Researcher: What surface of the target does this binder cover?

Modeller: It covers a largely hydrophobic patch of helices, edged by loops carrying charged and polar residues, on a phage gp6-like head-tail connector protein from bacteria. Both the structures and the changes in binding are computed by a model, not measured.

Researcher: The target sequence is: MAEPLTLTEVKEYLRIDGEEENALLTALLSAAISHSENYLQAPLPSETPTPVKQALLILIGHFYEQRMGEDIPNVVYVLLSPYRAHLW

The starting binder, a nanobody, is: QVQLVESGGGLVQPGGSLRLSCVASGFTISNYIMNWFRQAPGKEREFVAGVLSAINLTYYADSVKGRFTVSRDDAKNTVYLQMNSLKPEDTGVYYCKRNRGRYSPALWGQGTQVTVSS

Predicted complex (target, then binder):
């Protein structure tokens, strides 16, 4: 089962070298996925679109830099909104 | 002055339990990612467990999942590591670390020795 992002992609985005933070980054990826799925009201697709990957990376960076006193950047929701499930 | 002081280490038999404490001074732990690391003699330091309280996130090294629990007490500005079902391979010096933040450098404690032996 493919993850929407690899740990390598996350590390490249954050400019992190080494393996010391792998558990943290895996946990942050899980948190970003959960946050996005709650907003979408649907699971992420198994072939994750590029805008969704970018939204996940921005979320991970927000958590990693400990910007919890600041709002999540609005661009996250702009990137996710085309994929939101419709409740008919 | 900012600092982290670990305590609670000791000698314990295999299968035993210990609870480590990490008391922070000069900053508030709830604003940071707080990690536990350990280092056995002659080995590189390795990650054990961590917490980011702002989003209720805890995470663990595979070798300790199910046996160790990280928690915190904001009133005491303290992070805990509850270690159950201890094994000889858990032996080492345990360090508390405040991860770097946007405006703050990483901070390490001085460590507390844990020895698991018959």
């Amino acid at each position: 089962m493919a993850e929407p992002l690899t740990l390598t992609e996350v590390k490249e985005y954050l400019r992190i070298d080494g393996e010391e933070e792998n558990a943290l980054l895996t946990a942050l990826l899980s948190a970003a996925i959960s946050h996005s799925e709650n907003y979408l009201q649907a699971p992420l697709p198994s072939e994750t679109p590029t805008p969704v990957k970018q939204a996940l990376l921005i979320l991970i960076g927000h958590f990693y830099e400990q910007r919890m006193g600041e709002d999540i950047p609005n661009v996250v929701y702009v990137l996710l909104s085309p994929y939101r499930a419709h409740l008919w | 002055q900012v600092q982290l002081v670990e305590s609670g280490g000791g000698l314990v038999q295999p299968g035993g339990s210990l609870r480590l404490s990490c008391v922070a001074s000069g900053f508030t732990i709830s604003n940071y990612i707080m990690n536990w690391f350990r280092q056995a003699p002659g080995k590189e330091r390795e990650f054990v467990a961590g917490v980011l309280s702002a989003i209720n996130l805890t995470y663990y090294a595979d070798s300790v999942k199910g046996r160790f629990t990280v928690s915190r007490d904001d009133a005491k500005n303290t992070v805990y590591l509850q270690m159950n079902s201890l094994k000889p391979e858990d032996t080492g010096v345990y360090y508390c670390k405040r991860n770097r933040g946007r405006y703050s450098p990483a901070l390490w404690g001085q460590g507390t020795q844990v020895t698991v032996s018959s």

Numbering runs sequentially along each chain, not by an antibody scheme. What does the binder edit Ile33Phe do?

Modeller: Ile33, in CDR1, rests against target Leu24 and Gln66, and its backbone hydrogen-bonds to that glutamine. The edit is predicted to be damaging. No reliable pose emerges, perhaps because the ring is too bulky.

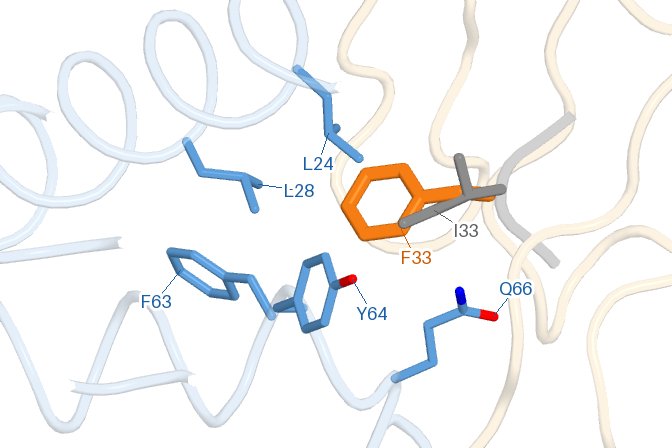
Ile33Phe is shown with the old side chain gray, the new one orange, and target residues, including Leu24 and Gln66, blue. The close-ups each come from a single predicted structure, whose polar contacts are dashed; a bond that most other predictions lack is treated as absent in the text.

Researcher: What about Ile33Leu + Leu57Ile?

Modeller: Ile33 has those same partners, while Leu57, in CDR2, lies against target Ala27 and Leu28. The calculation disfavors this variant, and its placement is uncertain. Both edits only move a branch, so shape probably matters at one position or both.

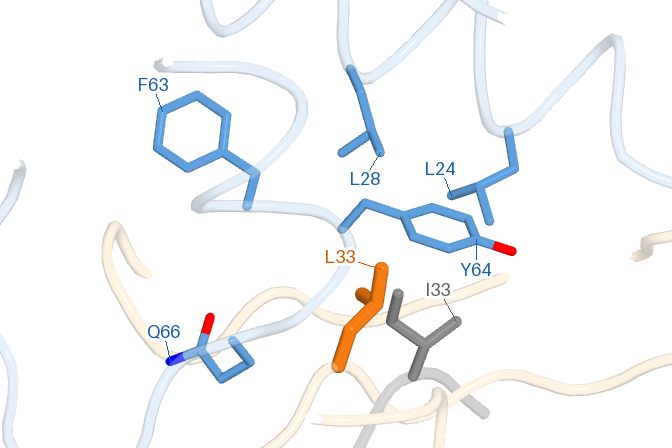
Ile33Leu is shown near target Leu24, Tyr64 and Gln66.

Researcher: And Leu52Phe?

Modeller: Leu52, in CDR2, only grazes target Phe63 and Met68. The edit is predicted to be advantageous, and this variant becomes the running best. Phe52 packs against target Phe63, Gln66 and Met68, and binder Tyr103 gains a hydrogen bond to target Glu70. The ring probably fills hydrophobic space that leucine leaves open.

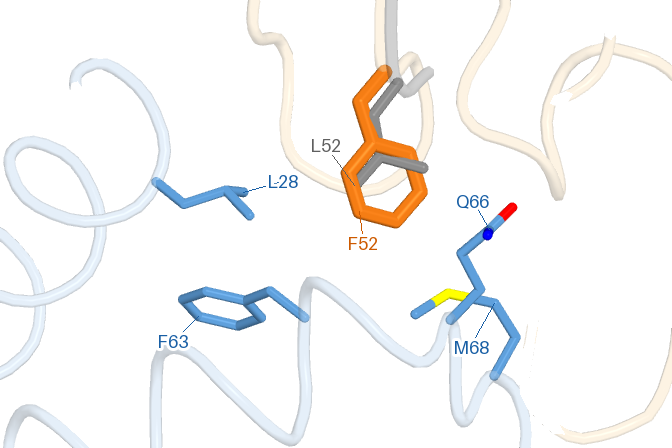
Leu52Phe is shown with target Phe63, Gln66 and Met68.

Researcher: How does Gly101Met + Arg102Thr fare?

Modeller: In CDR3, Gly101 brushes target Glu65 and Gln66. Arg102 lies against target Glu65, their backbones hydrogen-bonded, but sits near the like-charged target Arg67. By the model, the variant is less likely to bind. Met101 contacts target Gln66 and Thr102 hydrogen-bonds to target Glu65, while binder Tyr103 loses its hydrogen bond. The pair may unsettle the loop.

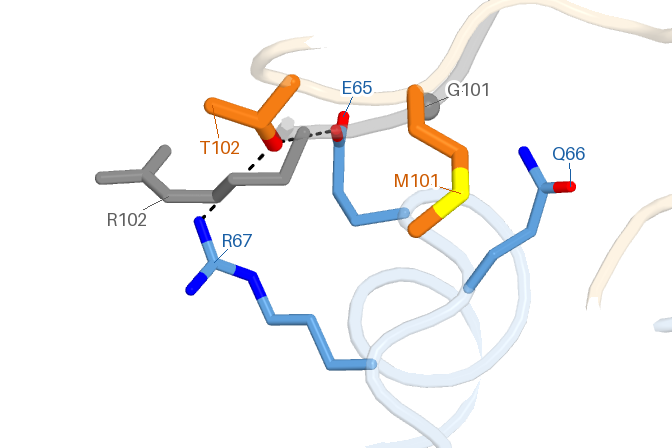
Gly101Met + Arg102Thr is shown with target Glu65, Gln66 and Arg67.

Researcher: What does Ile55Val do?

Modeller: Ile55, in CDR2, touches target Phe63. The edit is predicted to be tolerated, leaving the running best unchanged. Valine keeps that contact, and binder Phe52, Leu57 and Tyr103 add packing with target Leu28, Ala31 and Glu70, respectively. Isoleucine's extra carbon seems dispensable.

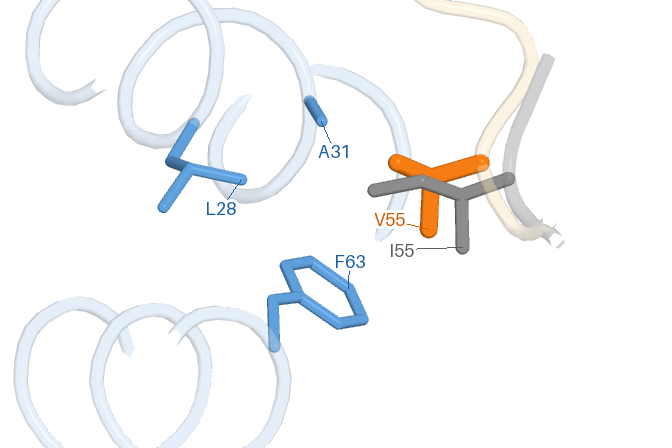
Ile55Val is shown with target Leu28, Ala31 and Phe63.

Researcher: What about Ile33Phe with binder Phe52 present?

Modeller: Ile33 still meets target Leu24 and Gln66. The calculation strongly disfavors the edit. Phe33 also reaches target Leu28 and Tyr64, but binder Phe52 leaves target Phe63, and binder Arg102 trades target Glu65 for a salt bridge to target Glu70. The added ring seems to displace its neighbours.

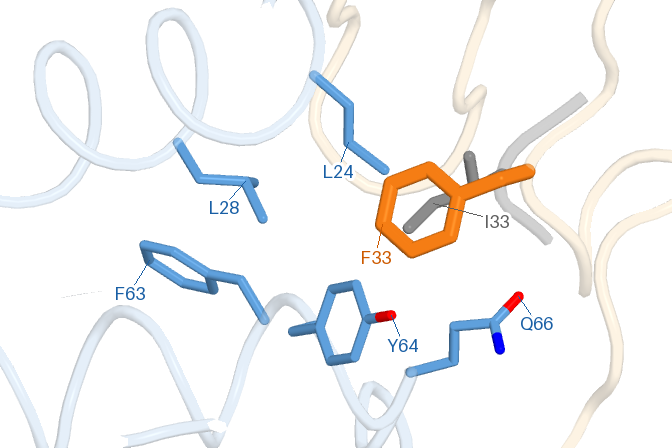
Ile33Phe is shown with target Leu24, Leu28, Tyr64 and Gln66.

Researcher: And Ile33His + Arg100Glu?

Modeller: Ile33 sits on target Leu24 and Gln66, and both edited residues hydrogen-bond to that glutamine through their backbones. The pair is predicted to be damaging. Those contacts persist, and His33 bonds to the backbone of target Phe63, but binder Asn99 loses its hydrogen bond to target Glu21 and binder Arg102 leaves target Glu65. Burying a polar ring, or adding negative charge near an acidic surface, could be responsible.

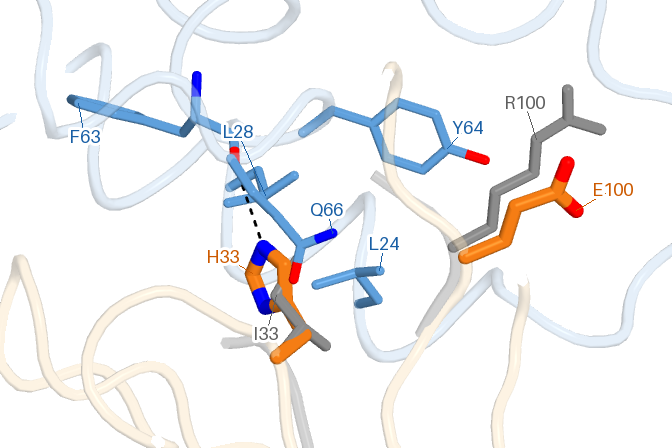
Ile33His + Arg100Glu is shown with target Leu24, Phe63 and Gln66.

Researcher: What happens with Ser30Asn + Phe52Lys?

Modeller: Ser30 has no lasting contact, whereas Phe52 covers target Phe63, Gln66 and Met68. This variant is far less likely to bind, by the model. Lys52 retains only target Phe63, adding a hydrogen bond to its backbone, and binder Ala54 and Tyr103 lose contacts. A charge in a hydrophobic site is the likelier cause, though the edits are not separated.

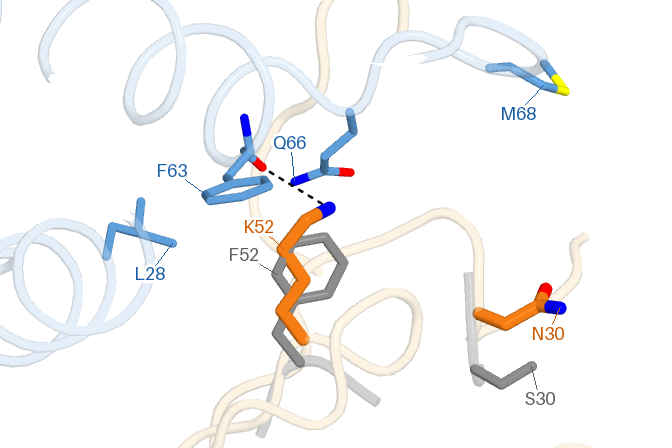
Ser30Asn + Phe52Lys is shown with target Phe63, Gln66 and Met68.

Researcher: How about Tyr32His + Ile55Trp?

Modeller: Tyr32 skims target Gln66, and Ile55 touches target Phe63. The calculation favors the pair, and both edits join Phe52 in the running best. His32 remains marginal, while Trp55 spans target Ala31, Ala32, His35 and Phe63. Binder Ile33, Phe52 and Ala54 gain target Tyr64, Leu28 and Phe63, respectively. Broader packing may help, but neither edit can take the credit alone.

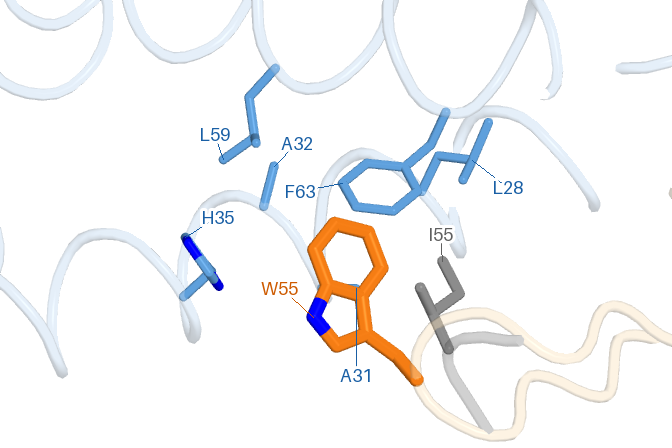
Ile55Trp is shown with target Ala31, Ala32, His35 and Phe63.

Researcher: What does Ile33Gly do?

Modeller: Ile33 now nestles against target Leu24, Tyr64 and Gln66. The edit is predicted to be severely damaging. The model finds no dependable arrangement, plausibly because glycine leaves a cavity and loosens the backbone.

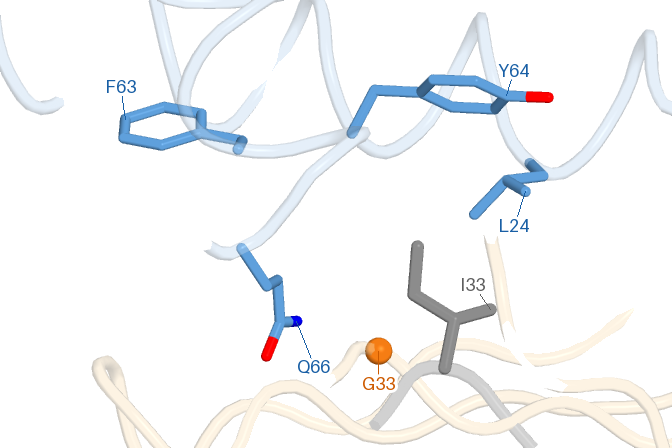
Ile33Gly is shown with target Leu24, Tyr64 and Gln66.

Researcher: And Phe52Asn + Arg102Asn?

Modeller: Phe52 contacts target Leu28, Phe63 and Gln66, and Arg102 lies along target Glu65 and Arg67. The variant is strongly disfavored by the calculation. Its pose is too uncertain to supply contacts, though losing the hydrophobic ring is a reasonable suspect.

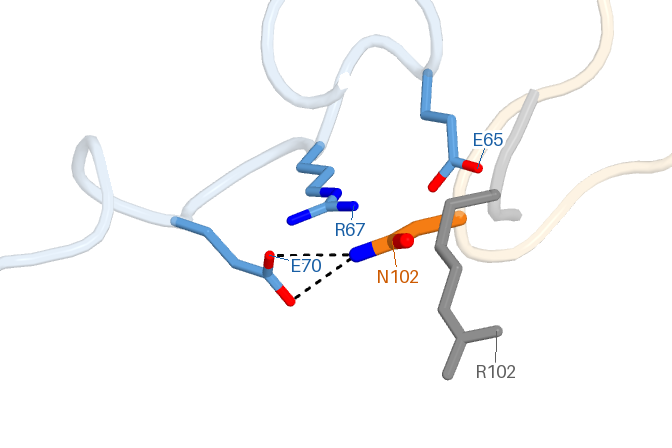
Arg102Asn is shown with target Glu65, Arg67 and Glu70.

Researcher: What about Tyr59Ile?

Modeller: Tyr59, in CDR2, covers target Ala23, Leu24 and Ala27. By the model, the edit makes binding much less likely. Ile59 misses target Ala23, and the pose shifts. New polar contacts form, including a salt bridge from binder Lys97 to target Glu21, but binder Ile33 loses its backbone hydrogen bond, and binder Ala54 and Leu57 lose packing. The broad ring probably helps set the nanobody's orientation.

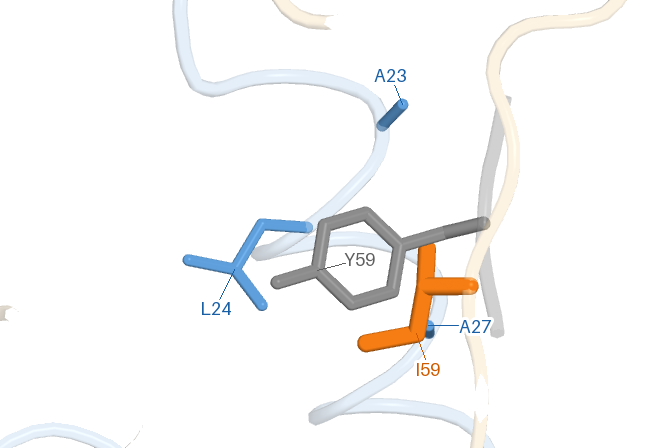
Tyr59Ile is shown with target Ala23, Leu24 and Ala27.

Researcher: How does Ile33Val + Leu57Tyr fare?

Modeller: Ile33 meets target Leu24, Tyr64 and Gln66, and Leu57 meets target Ala27 and Leu28. Together the edits are predicted to be highly damaging. No trustworthy pose results. Valine may underfill its site, or tyrosine may crowd the helix.

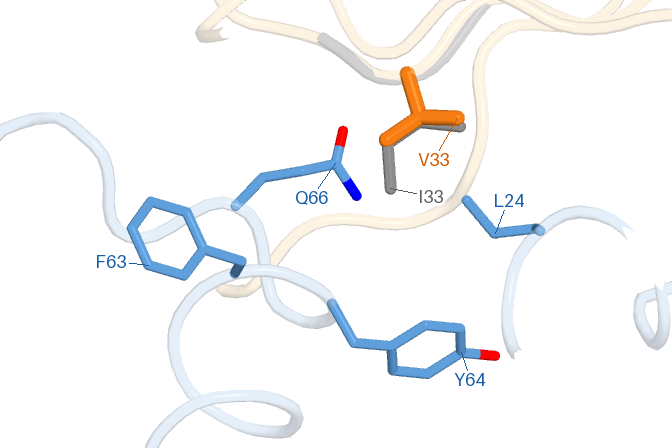
Ile33Val, laid onto the earlier design's pose, is shown with target Leu24, Tyr64 and Gln66.

Researcher: And Phe52Met + Arg102His?

Modeller: Phe52 rests on target Leu28, Phe63 and Gln66, and Arg102 on target Glu65 and Arg67. The calculation disfavors the pair. Met52 exchanges target Gln66 for Met68, while His102 keeps both partners and hydrogen-bonds to target Arg67. These contacts look reasonable and do not explain the result.

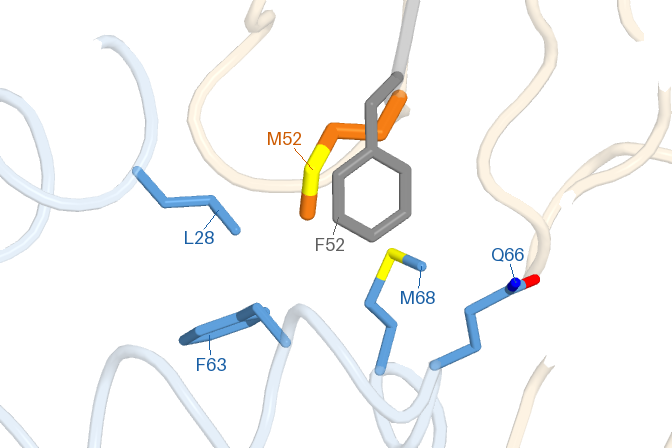
Phe52Met is shown with target Leu28, Phe63, Gln66 and Met68.

Researcher: What happens with Phe52Ile + Leu57Trp?

Modeller: Both old residues touch target Leu28, with Phe52 also on target Phe63 and Gln66, and Leu57 on target Ala27. The variant is much less likely to bind, by the model. Ile52 reaches only target Leu28 and Met68, Trp57 moves to target Ser30 and Ala31, and binder Ile33, Ala54 and Trp55 each lose packing. The altered shapes probably disrupt how CDR2 sits on the helices.

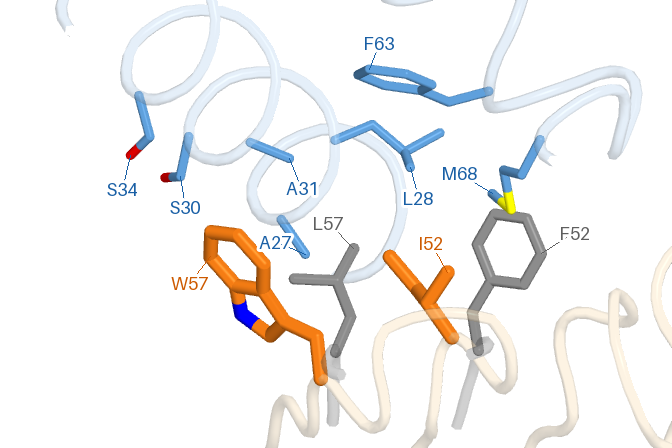
Phe52Ile + Leu57Trp is shown with target Leu28, Ser30, Ala31, Phe63 and Met68.

Researcher: What does Phe52Leu do alone?

Modeller: It removes the ring lying against target Leu28, Phe63 and Gln66, and is predicted to be damaging. Leu52 touches only target Met68, and new hydrogen bonds from binder His32 and Asn99 to target Gln66 apparently do not compensate. This supports a contribution from the ring itself.

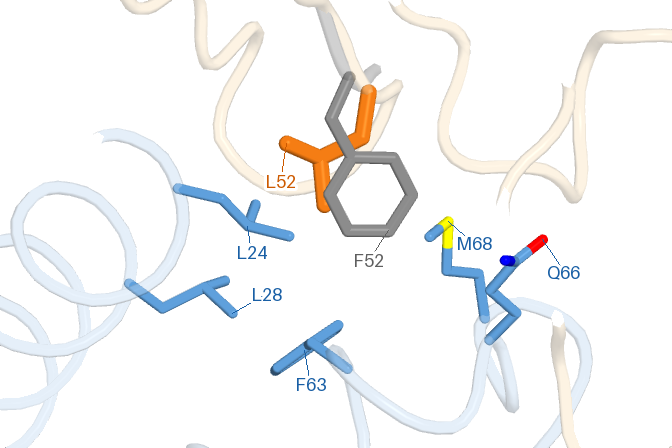
Phe52Leu is shown with target Leu28, Phe63, Gln66 and Met68.

Researcher: And Trp55Ile?

Modeller: Trp55 stretches across target Ala31, Ala32, His35 and Phe63. The edit is predicted to be roughly neutral, so the running best keeps tryptophan. Ile55 touches just target Phe63, and binder Phe52 and Ala54 lose some packing. Tryptophan's wider reach therefore seems to add little. Binder His32 may have contributed to the earlier gain, although its contacts do not show how.

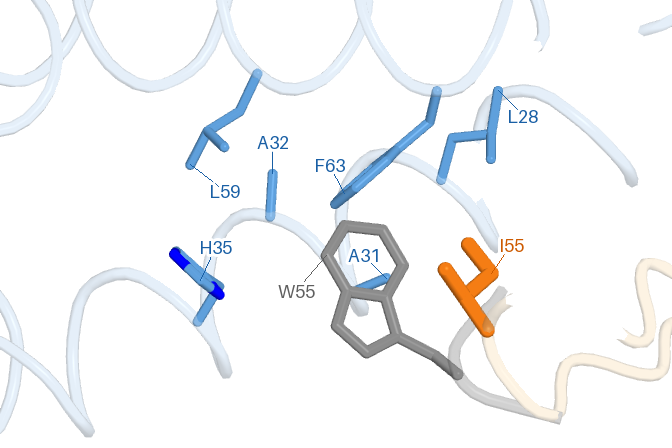
Trp55Ile is shown with target Ala31, Ala32, His35 and Phe63.

Researcher: What about Tyr103Arg?

Modeller: Tyr103, in CDR3, leans on target Glu70 and hydrogen-bonds to it. The calculation disfavors the edit. Arg103 finds no stable partner, while binder Arg102 forms a salt bridge to target Glu70 and stops packing against target Glu65. Opposite charge alone apparently cannot replace tyrosine's fit.

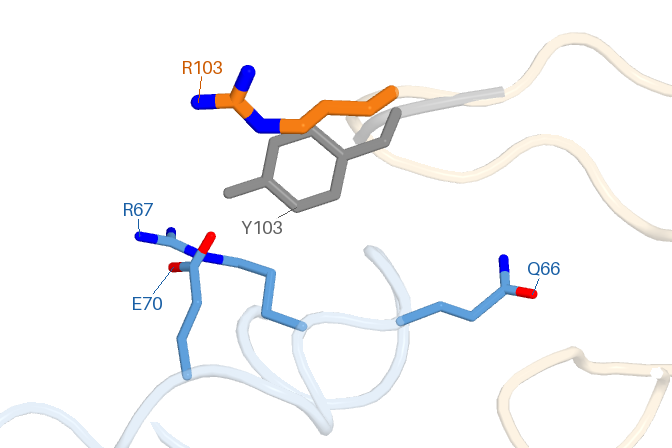
Tyr103Arg is shown with target Gln66, Arg67 and Glu70.

Researcher: Which design is best overall?

Modeller: The one carrying Tyr32His + Leu52Phe + Ile55Trp. By the model, it is far more likely to bind than the start, with moderate confidence in its predicted interface.

Its sequence is: QVQLVESGGGLVQPGGSLRLSCVASGFTISNHIMNWFRQAPGKEREFVAGVFSAWNLTYYADSVKGRFTVSRDDAKNTVYLQMNSLKPEDTGVYYCKRNRGRYSPALWGQGTQVTVSS

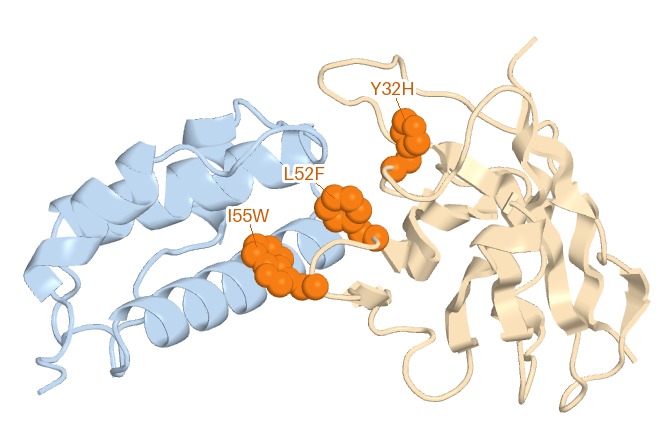
The whole final complex is shown with the target pale blue, the binder pale orange, and the side chains that differ from the start as orange spheres.

Researcher: What does this target want from a binder?

Modeller: The predictions favor closely fitted hydrophobic side chains over the helices. Single edits give the clearest support to binder Ile33 against target Leu24, Tyr64 and Gln66, binder Phe52 against target Leu28 and Phe63, and binder Tyr59 across target Ala23, Leu24 and Ala27. Binder Leu57 seems worth keeping, though it changes only in pairs. Binder position 55 is more forgiving, accepting valine, isoleucine or tryptophan.

At the polar edge, they favor keeping binder Tyr103 on target Glu70. The best design also retains hydrogen bonds from binder Asn99 to target Glu21, and from the binder backbone to target Glu65 and Gln66.

They argue against enlarging or stripping the side chain at binder position 33, and against replacing the rings at 52, 59 and 103. In these predictions, an extra hydrogen bond or salt bridge is a poor trade for packing that already fits.